Fitting a nanobody to the beta strands of a KTSC domain

Exposed beta strands pose a mixed chemical problem. Their tyrosines offer both flat rings and polar hydroxyls, greasy side chains lie near acidic ones, and any free backbone groups need hydrogen bond partners once water is pushed aside. The target here, a KTSC domain-containing protein from Paenibacillus, presents such a surface, bordered by helix and loop residues.

The target sequence: MLVPVESKQIAFCSYNEDEASLYLYYHTGDVAIFSSIGKTDYQTVIDSPNRYDTLMSLMKKCQSEEQLHSMFPGYEQK

The starting binder, a nanobody: QVQLVESGGGLVQAGGSLRLSCAASRRLSDHYAMAWFRQAPGKEREFVAKIIWFDGYATYGDSVKGRFTISRDKGKNTVYLQMDSLKPEDTAVYYCAATNPTFVSSRPETFDYWGQGTQVTVSS

Here is the predicted structure of the unmutated complex.
Amino acid sequence: MLVPVESKQIAFCSYNEDEASLYLYYHTGDVAIFSSIGKTDYQTVIDSPNRYDTLMSLMKKCQSEEQLHSMFPGYEQK
Amino acid sequence: QVQLVESGGGLVQAGGSLRLSCAASRRLSDHYAMAWFRQAPGKEREFVAKIIWFDGYATYGDSVKGRFTISRDKGKNTVYLQMDSLKPEDTAVYYCAATNPTFVSSRPETFDYWGQGTQVTVSS
């Protein structure tokens, strides 16, 4: 199921529970796929009042700075 | 290792339709993305459409948006390209491609597996 993220970079996300994989669908049409994402972490993102901020917090916890720069063009640490 | 076989190419008059098929040699996991690219003589390979195996999310190149539809049938390990309102500019060899990556784009170098191609010729 595609869930809106409502951000400049990411249009939708979806989650494959069987694979524990999070799919991010960019407005550019690009797609990033992240493995080892727990269902509870995913649920926290989609239930959040600001899904993009919560998603980025999850990604910062789970991914290295190099991976974040590679997968999120224009990403800057704040 | 995945082998891809395209079919359905041919000669068609402008304004007509064709449906391409691409069969994969084995069952694809949900991580896969499948795509169609095309190449006309003397030109670089152009992105046509891609589809995410997991949920069927599809994207299209600007030149074909609204005229072409990509779809997949997981049970048959097959991706399709329905081509409507064909123009002479659509004449090309159409390639099926597949990849199992952490990042999917419209660039051909992000795809690992390629079919041999099927010719589509649109006459005026």
């Amino acid at each position: 199921m595609l869930v809106p993220v409502e951000s400049k970079q990411i249009a939708f996300c979806s989650y494959n529970e069987d694979e524990a994989s999070l799919y991010l669908y960019y407005h550019t049409g690009d797609v990033a796929i992240f493995s080892s994402i727990g269902k509870t972490d995913y649920q926290t993102v989609i239930d959040s009042p600001n899904r993009y901020d919560t998603l980025m917090s999850l990604m910062k916890k789970c991914q290295s700075e190099e991976q974040l720069h590679s997968m999120f063009p224009g990403y800057e640490q704040k | 290792q995945v082998q891809l076989v395209e079919s359905g190419g041919g000669l068609v008059q402008a304004g007509g339709s064709l449906r391409l098929s691409c069969a994969a040699s084995r069952r694809l996991s949900d991580h896969y993305a499948m795509a169609w690219f095309r190449q006309a003589p003397g030109k670089e390979r152009e992105f046509v459409a891609k589809i995410i195996w997991f949920d069927g999310y599809a994207t299209y190149g600007d030149s074909v948006k609204g005229r072409f539809t990509i779809s997949r049938d997981k049970g048959k390990n097959t991706v399709y390209l329905q081509m409507d309102s064909l123009k002479p500019e659509d004449t090309a060899v159409y390639y099926c491609a597949a990849t199992n990556p952490t990042f999917v784009s419209s660039r051909p170098e992000t795809f690992d597996y390629w079919g041999q191609g099927t010719q589509v010729t649109v006459s005026s």

All structures and binding outcomes here are a computer model's predictions, not measurements. Residues are numbered sequentially along each chain, without an antibody numbering scheme.

The nanobody starts out using all three binding loops. In CDR1, D30 and H31 hydrogen bond to the target around N16, E19 and S21. In CDR2, I52, F54 and Y57 cover a patch containing target Y23 and Y25, while K50 and D55 add hydrogen bonds. In CDR3, the backbones of T102 and V104 pair with those of target I33 and V31. Each variant is built on the best design so far, called the baseline.

When M34V+I52T is introduced into the starting design, predicted binding improves. Binder I52 rests against target Y23 and V31. Threonine keeps V31 and trades Y23 for Y25, to which it also hydrogen bonds, while binder D55 settles against target L2 and Y25. Binder position 34 has no lasting contact either way, though an indirect contribution is possible. Both swaps enter the baseline.

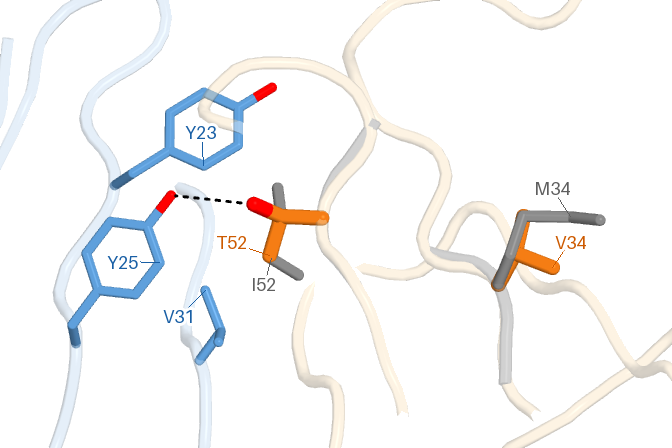
I52T and M34V with target Y23, Y25 and V31, showing old side chains in gray, new ones in orange and target residues in blue. Each close-up shows one of several predicted models, with close polar atoms joined by dashes; the description keeps to bonds found in a majority of the models.

For D30E+F54V against the baseline, the prediction is far worse. The model cannot place this variant reliably, so its contacts are unknown. The swaps disturb binder D30, which hydrogen bonds to target N16, and remove the binder ring that lies across target Y15, N16 and Y23. Either could be responsible.

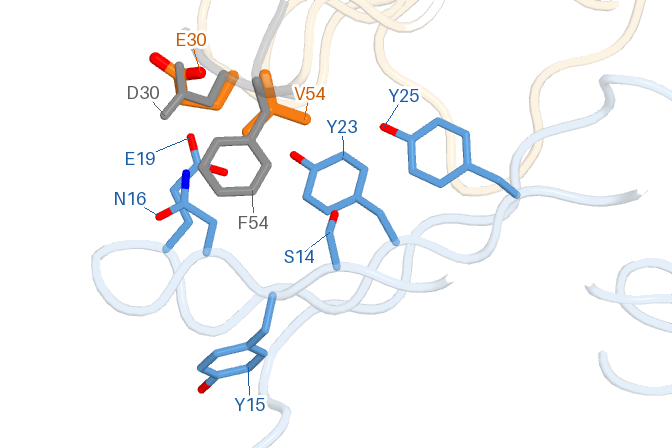
D30E and F54V with target S14, Y15, N16, E19, Y23 and Y25.

Relative to the baseline, T52L+D55N+S105T makes a better predicted binder. Leucine gives up threonine's hydrogen bond but spans target Y23, Y25 and V31, plausibly a good match for this largely nonpolar patch. Binder N55 keeps only the hydrogen bond to target Y25, T105 makes fuller contact with target D30 than serine does, and binder Y57 gains target V31. The credit cannot be divided, and all three swaps carry forward.

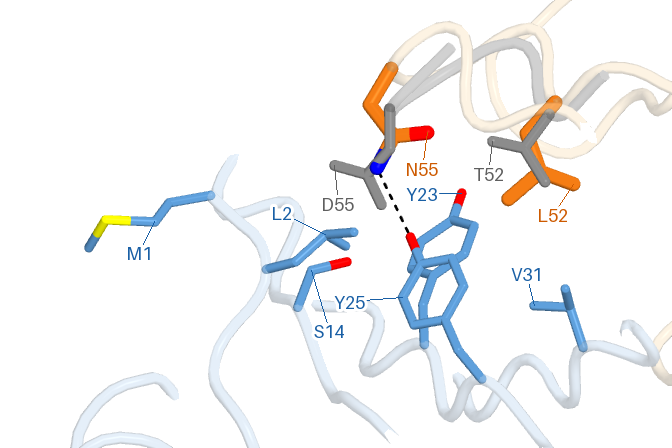
D55N and T52L with target L2, S14, Y23, Y25 and V31.

Once P101R+F103I is introduced, the nanobody is expected to bind more tightly. Binder F103 lies against target Y26, D30, V31 and A32, whereas isoleucine meets the target's helical M71. Binder position 101 only grazes target I33 before and after, and binder V104 loses its packing against target V31. These contacts do not readily explain the gain, but the pair joins the baseline.

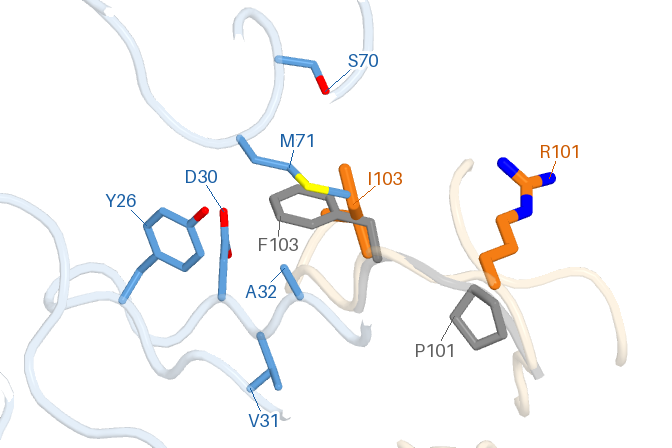
F103I and P101R with target Y26, D30, V31, A32 and M71.

Against this baseline, T102K+F111W is predicted to leave binding about the same. Lysine adds contact with target I33 and preserves the backbone hydrogen bond to it, while binder position 111 stays off the interface. Like any variant that only ties, this one is set aside.

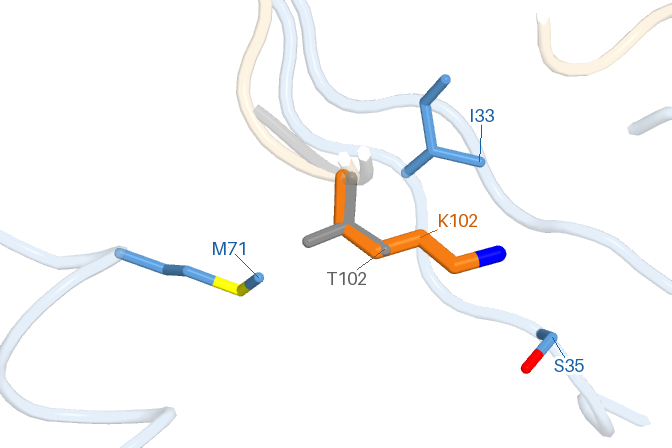
T102K with target I33, S35 and M71.

When F54Y+N55Y+R101Y is introduced, predicted binding weakens sharply. No dependable structure emerges. Tyrosine might crowd binder F54's place beside target Y15, N16 and Y23, or disrupt the hydrogen bond from binder N55 to target Y25, but both ideas are conjecture.

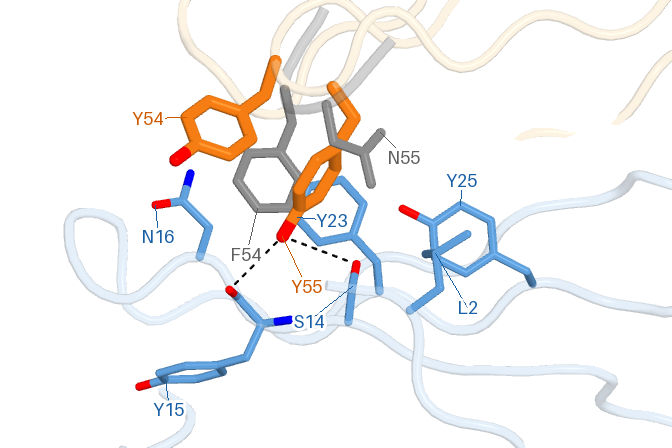
N55Y and F54Y with target S14, Y15, N16, Y23 and Y25.

For F54I+I103V+T105D, the computed result is worse than the baseline. Binder I54 loses target Y15, V103 retains target M71, and D105 hardly reaches target D30, perhaps because the two acids repel. Binder T59 gains target G29, but binder D30 loses its hydrogen bonds to target N16 and Y23, and L52 loses that tyrosine too. The F54 ring may therefore help seat its neighbors.

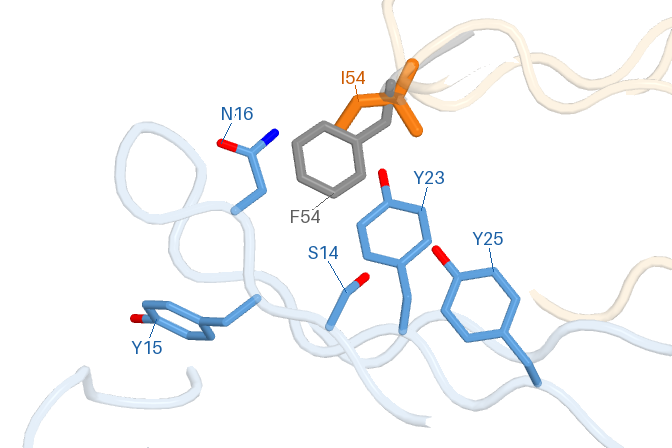
F54I with target Y15, N16 and Y23.

Relative to the baseline, T102K+T110D gives an equivalent predicted binder. Lysine again leans on target I33 with the backbone bond intact, and binder position 110 has no persistent partner. The extra side chain contact seems to add little.

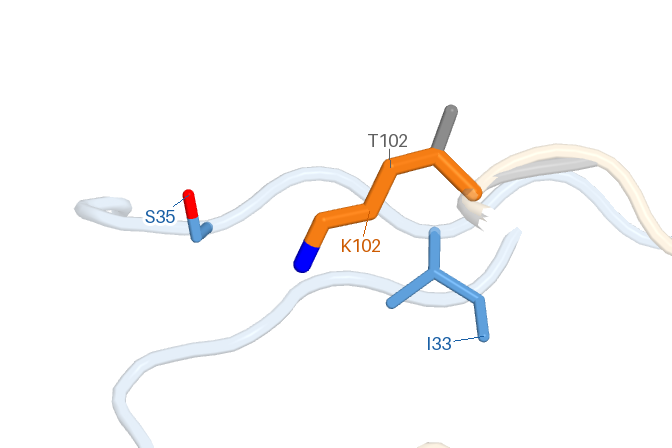
T102K with target I33 and S35.

With S29A+D30Q, modelled binding becomes neither tighter nor weaker. Alanine drops a faint contact with target E19, and glutamine loses binder D30's hydrogen bonds to target N16, E19 and Y23. Removing a negative charge beside target E19 may offset those losses, or the bonds may be worth little.

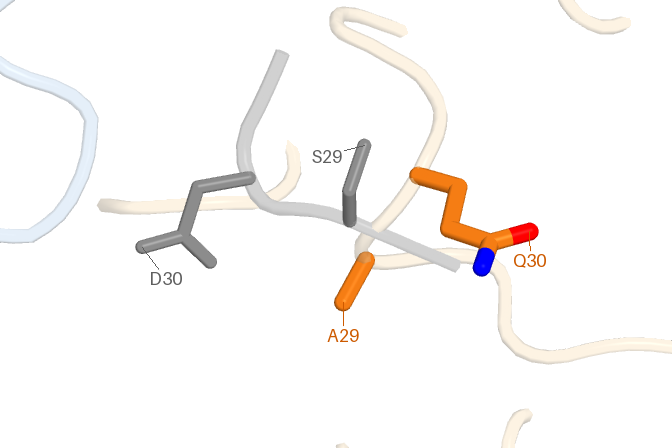
D30Q and S29A, with the old binder laid onto the new pose and no target residue near enough to draw.

N55D+T110D is predicted to leave the baseline's binding essentially unchanged. Asparagine and aspartate have similar shapes, and both hydrogen bond to target Y25 from binder position 55, while position 110 again makes no stable contact. This suggests that D55N is not the main source of the earlier gain.

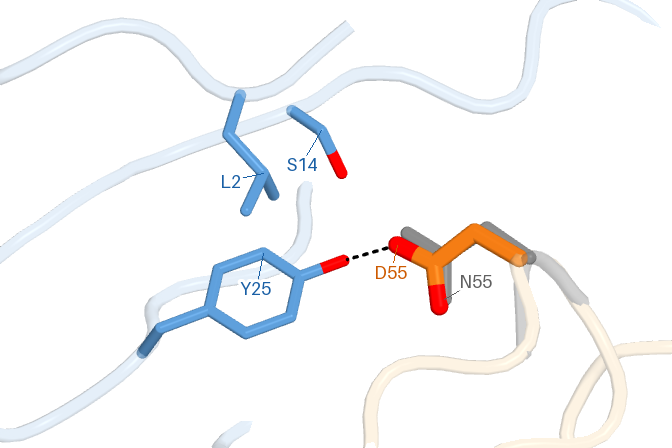
N55D with target L2, S14 and Y25.

When D30G+N55Q is introduced, predicted binding weakens. Glycine keeps the backbone hydrogen bonds to target E19 and Y23 but loses the bond to N16. Glutamine, one carbon longer than asparagine, lies against target M1, L2 and Y25 without hydrogen bonding to the tyrosine. Since D30Q is tolerated, excess length at binder position 55 is a reasonable suspect, although glycine could also loosen CDR1.

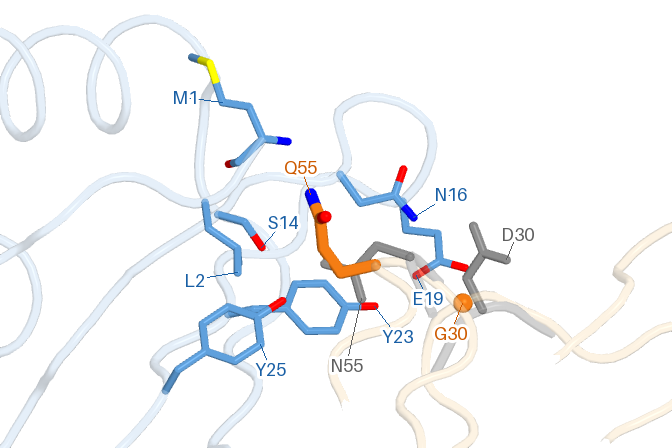
D30G and N55Q with target M1, L2, N16, E19, Y23 and Y25.

For R101H+T102P against the baseline, the prediction is a tie. Histidine loses arginine's glancing contact with target I33, while proline retains the backbone bond to it. Proline has no amide hydrogen to donate, so the binder presumably supplies the carbonyl of that bond.

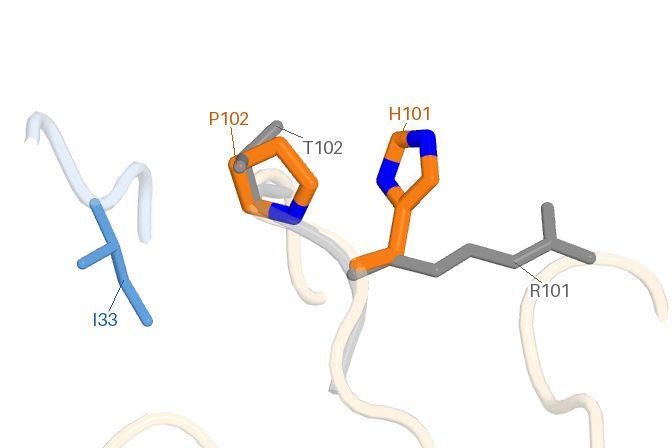
T102P and R101H with target I33.

Relative to the baseline, L52F+I103N+S106N makes a poorer predicted binder. Phenylalanine keeps target V31 but loses Y23 and Y25, suggesting that it fits less well than leucine. Polar N103 on the binder gives up target M71 and merely brushes V31, and binder N106 only skims target T28 and D30. Lost nonpolar contact in either loop could explain the decline.

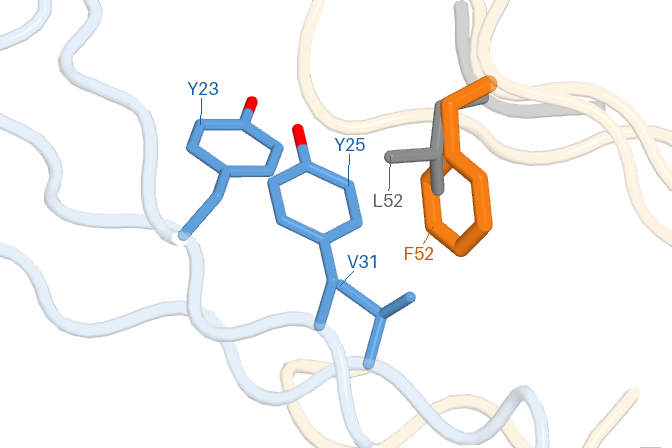
L52F with target Y23, Y25 and V31.

Once H31K+T102D is introduced, computed binding is neither tighter nor weaker. Lysine replaces histidine's hydrogen bonds to target E19 and S21 with marginal contacts, forming no salt bridge despite the nearby acid. Binder D102 keeps the backbone bond to target I33 and adds contact with M71. Either histidine's bonds are dispensable or the swaps offset each other.

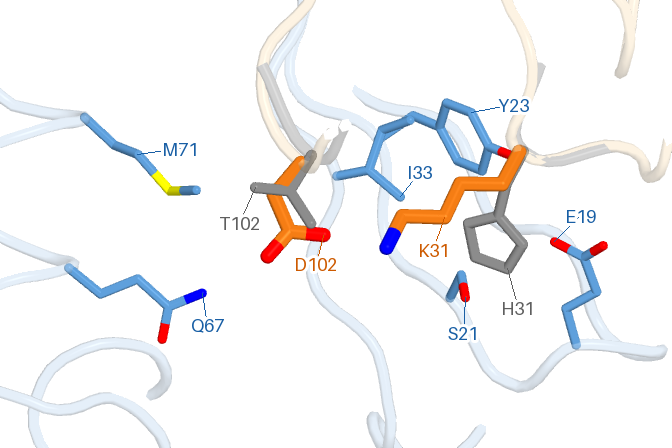
T102D and H31K with target E19, S21, Y23, I33 and M71.

Against the baseline, Y57D+S106N is predicted to give a poorer binder. Binder Y57 covers target L2, Y25 and V31, while aspartate reaches only Y25. Binder position 106 remains at the fringe of target D30, so the likelier cause is a small, charged group replacing a broad ring on a greasy surface.

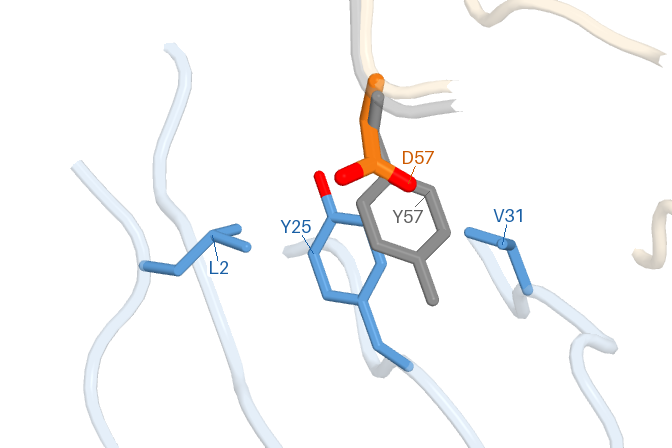
Y57D with target L2, Y25 and V31.

When Y57F+I103L is introduced, predicted binding is essentially unchanged. Phenylalanine keeps target L2 and Y25 while losing V31, and leucine exchanges target M71 for A32. The hydroxyl of binder Y57 appears optional, and position 103 seems able to use different nonpolar partners.

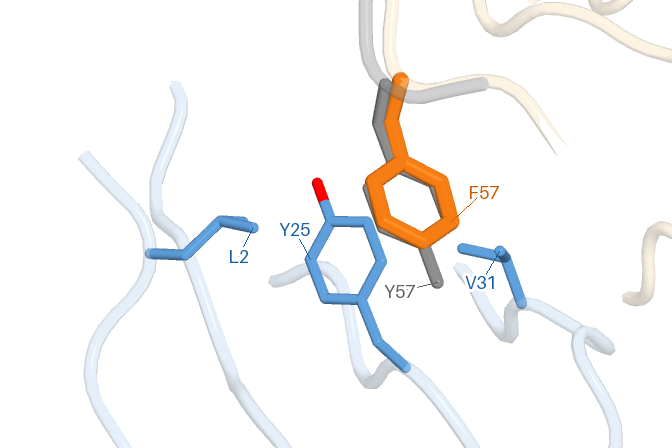
Y57F with target L2, Y25 and V31.

For R101G+I103F+T105N, the computed result matches the baseline. The restored phenylalanine leaves target M71 for Y26, D30, V31 and A32. Binder N105 still meets target D30, G101 grazes target I33, and binder T59 gains target G29. The tie cautions against crediting isoleucine alone for the gain from P101R+F103I.

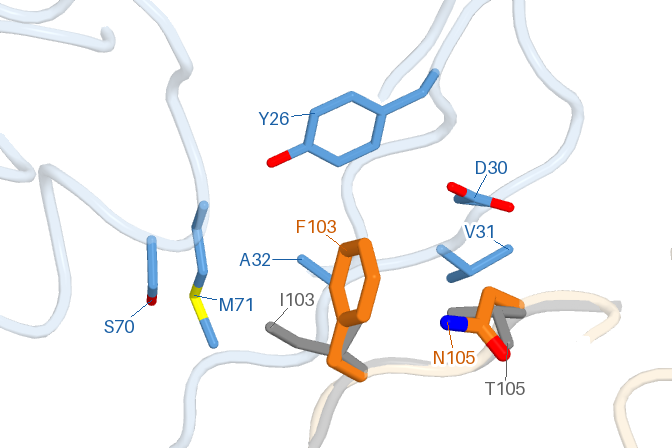
I103F and T105N with target Y26, D30, V31, A32 and M71.

Relative to the baseline, K50T+Y57M makes a far poorer predicted binder. The long lysine hydrogen bonds to the backbone of target G29, which threonine no longer reaches. Methionine keeps target L2 and Y25, just as the tolerated phenylalanine does. That points toward the loss of binder K50, though removing the ring at position 57 may also cost something.

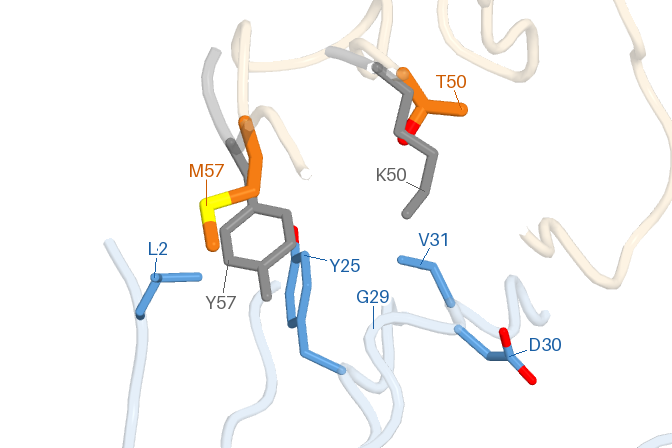
Y57M and K50T with target L2, Y25, G29, D30 and V31.

Once F54R+N55Q is introduced, modelled binding becomes much weaker. Arginine keeps target N16 and forms a salt bridge with D18, but leaves Y15 and Y23. The hydrogen bond from binder position 55 moves from target Y25 to Y23, and binder D30 loses its bonds to target N16 and Y23. A new charge pair apparently cannot repay this wider disruption.

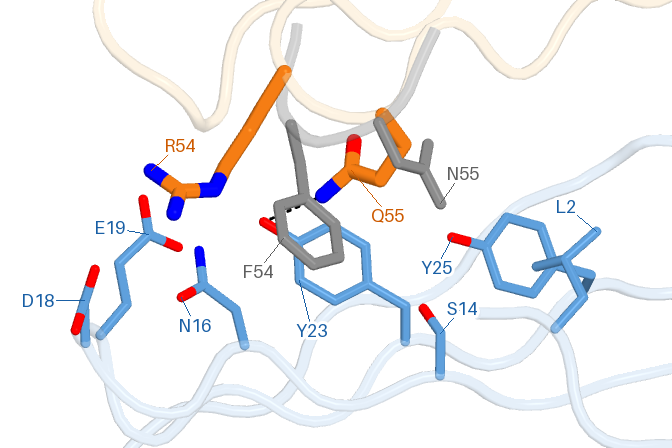
F54R and N55Q with target N16, D18, E19, Y23 and Y25.

The best design overall is thus the baseline reached with P101R+F103I. It differs from the start by M34V+I52L+D55N+P101R+F103I+S105T and is predicted to bind far better, with a confidently modelled interface.

Its sequence: QVQLVESGGGLVQAGGSLRLSCAASRRLSDHYAVAWFRQAPGKEREFVAKILWFNGYATYGDSVKGRFTISRDKGKNTVYLQMDSLKPEDTAVYYCAATNRTIVTSRPETFDYWGQGTQVTVSS

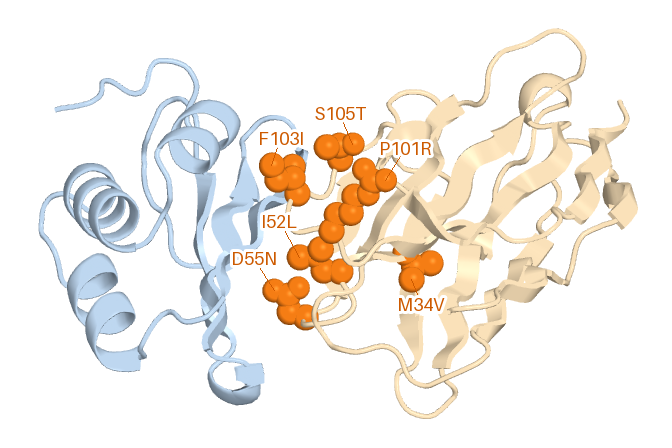
The whole final complex, with the target in pale blue, the binder in pale orange and side chains that differ from the start as orange spheres.

Against this target, the predictions favor a CDR2 that closely fits the surface around target Y23 and Y25. On the binder, that means leucine at 52, phenylalanine at 54 and an aromatic ring at 57. They also favor a short asparagine or aspartate at 55 to hydrogen bond with target Y25, and lysine at 50 to reach the backbone of target G29. Because every variant combines swaps, these preferences are inferences.

In CDR3, the favored designs pair the backbone of binder positions 102 and 104 with target I33 and V31 and keep a hydrophobic side chain at 103. Binder positions 101 and 102 accept varied side chains, and CDR1 can give up some hydrogen bonds. The main change to avoid is replacing binder F54, since every variant that does so has weaker predicted binding. Larger residues at binder positions 52 or 55, a short one at 50, a polar one at 103 and acids at 57 or 105 also appear only in variants predicted to bind worse.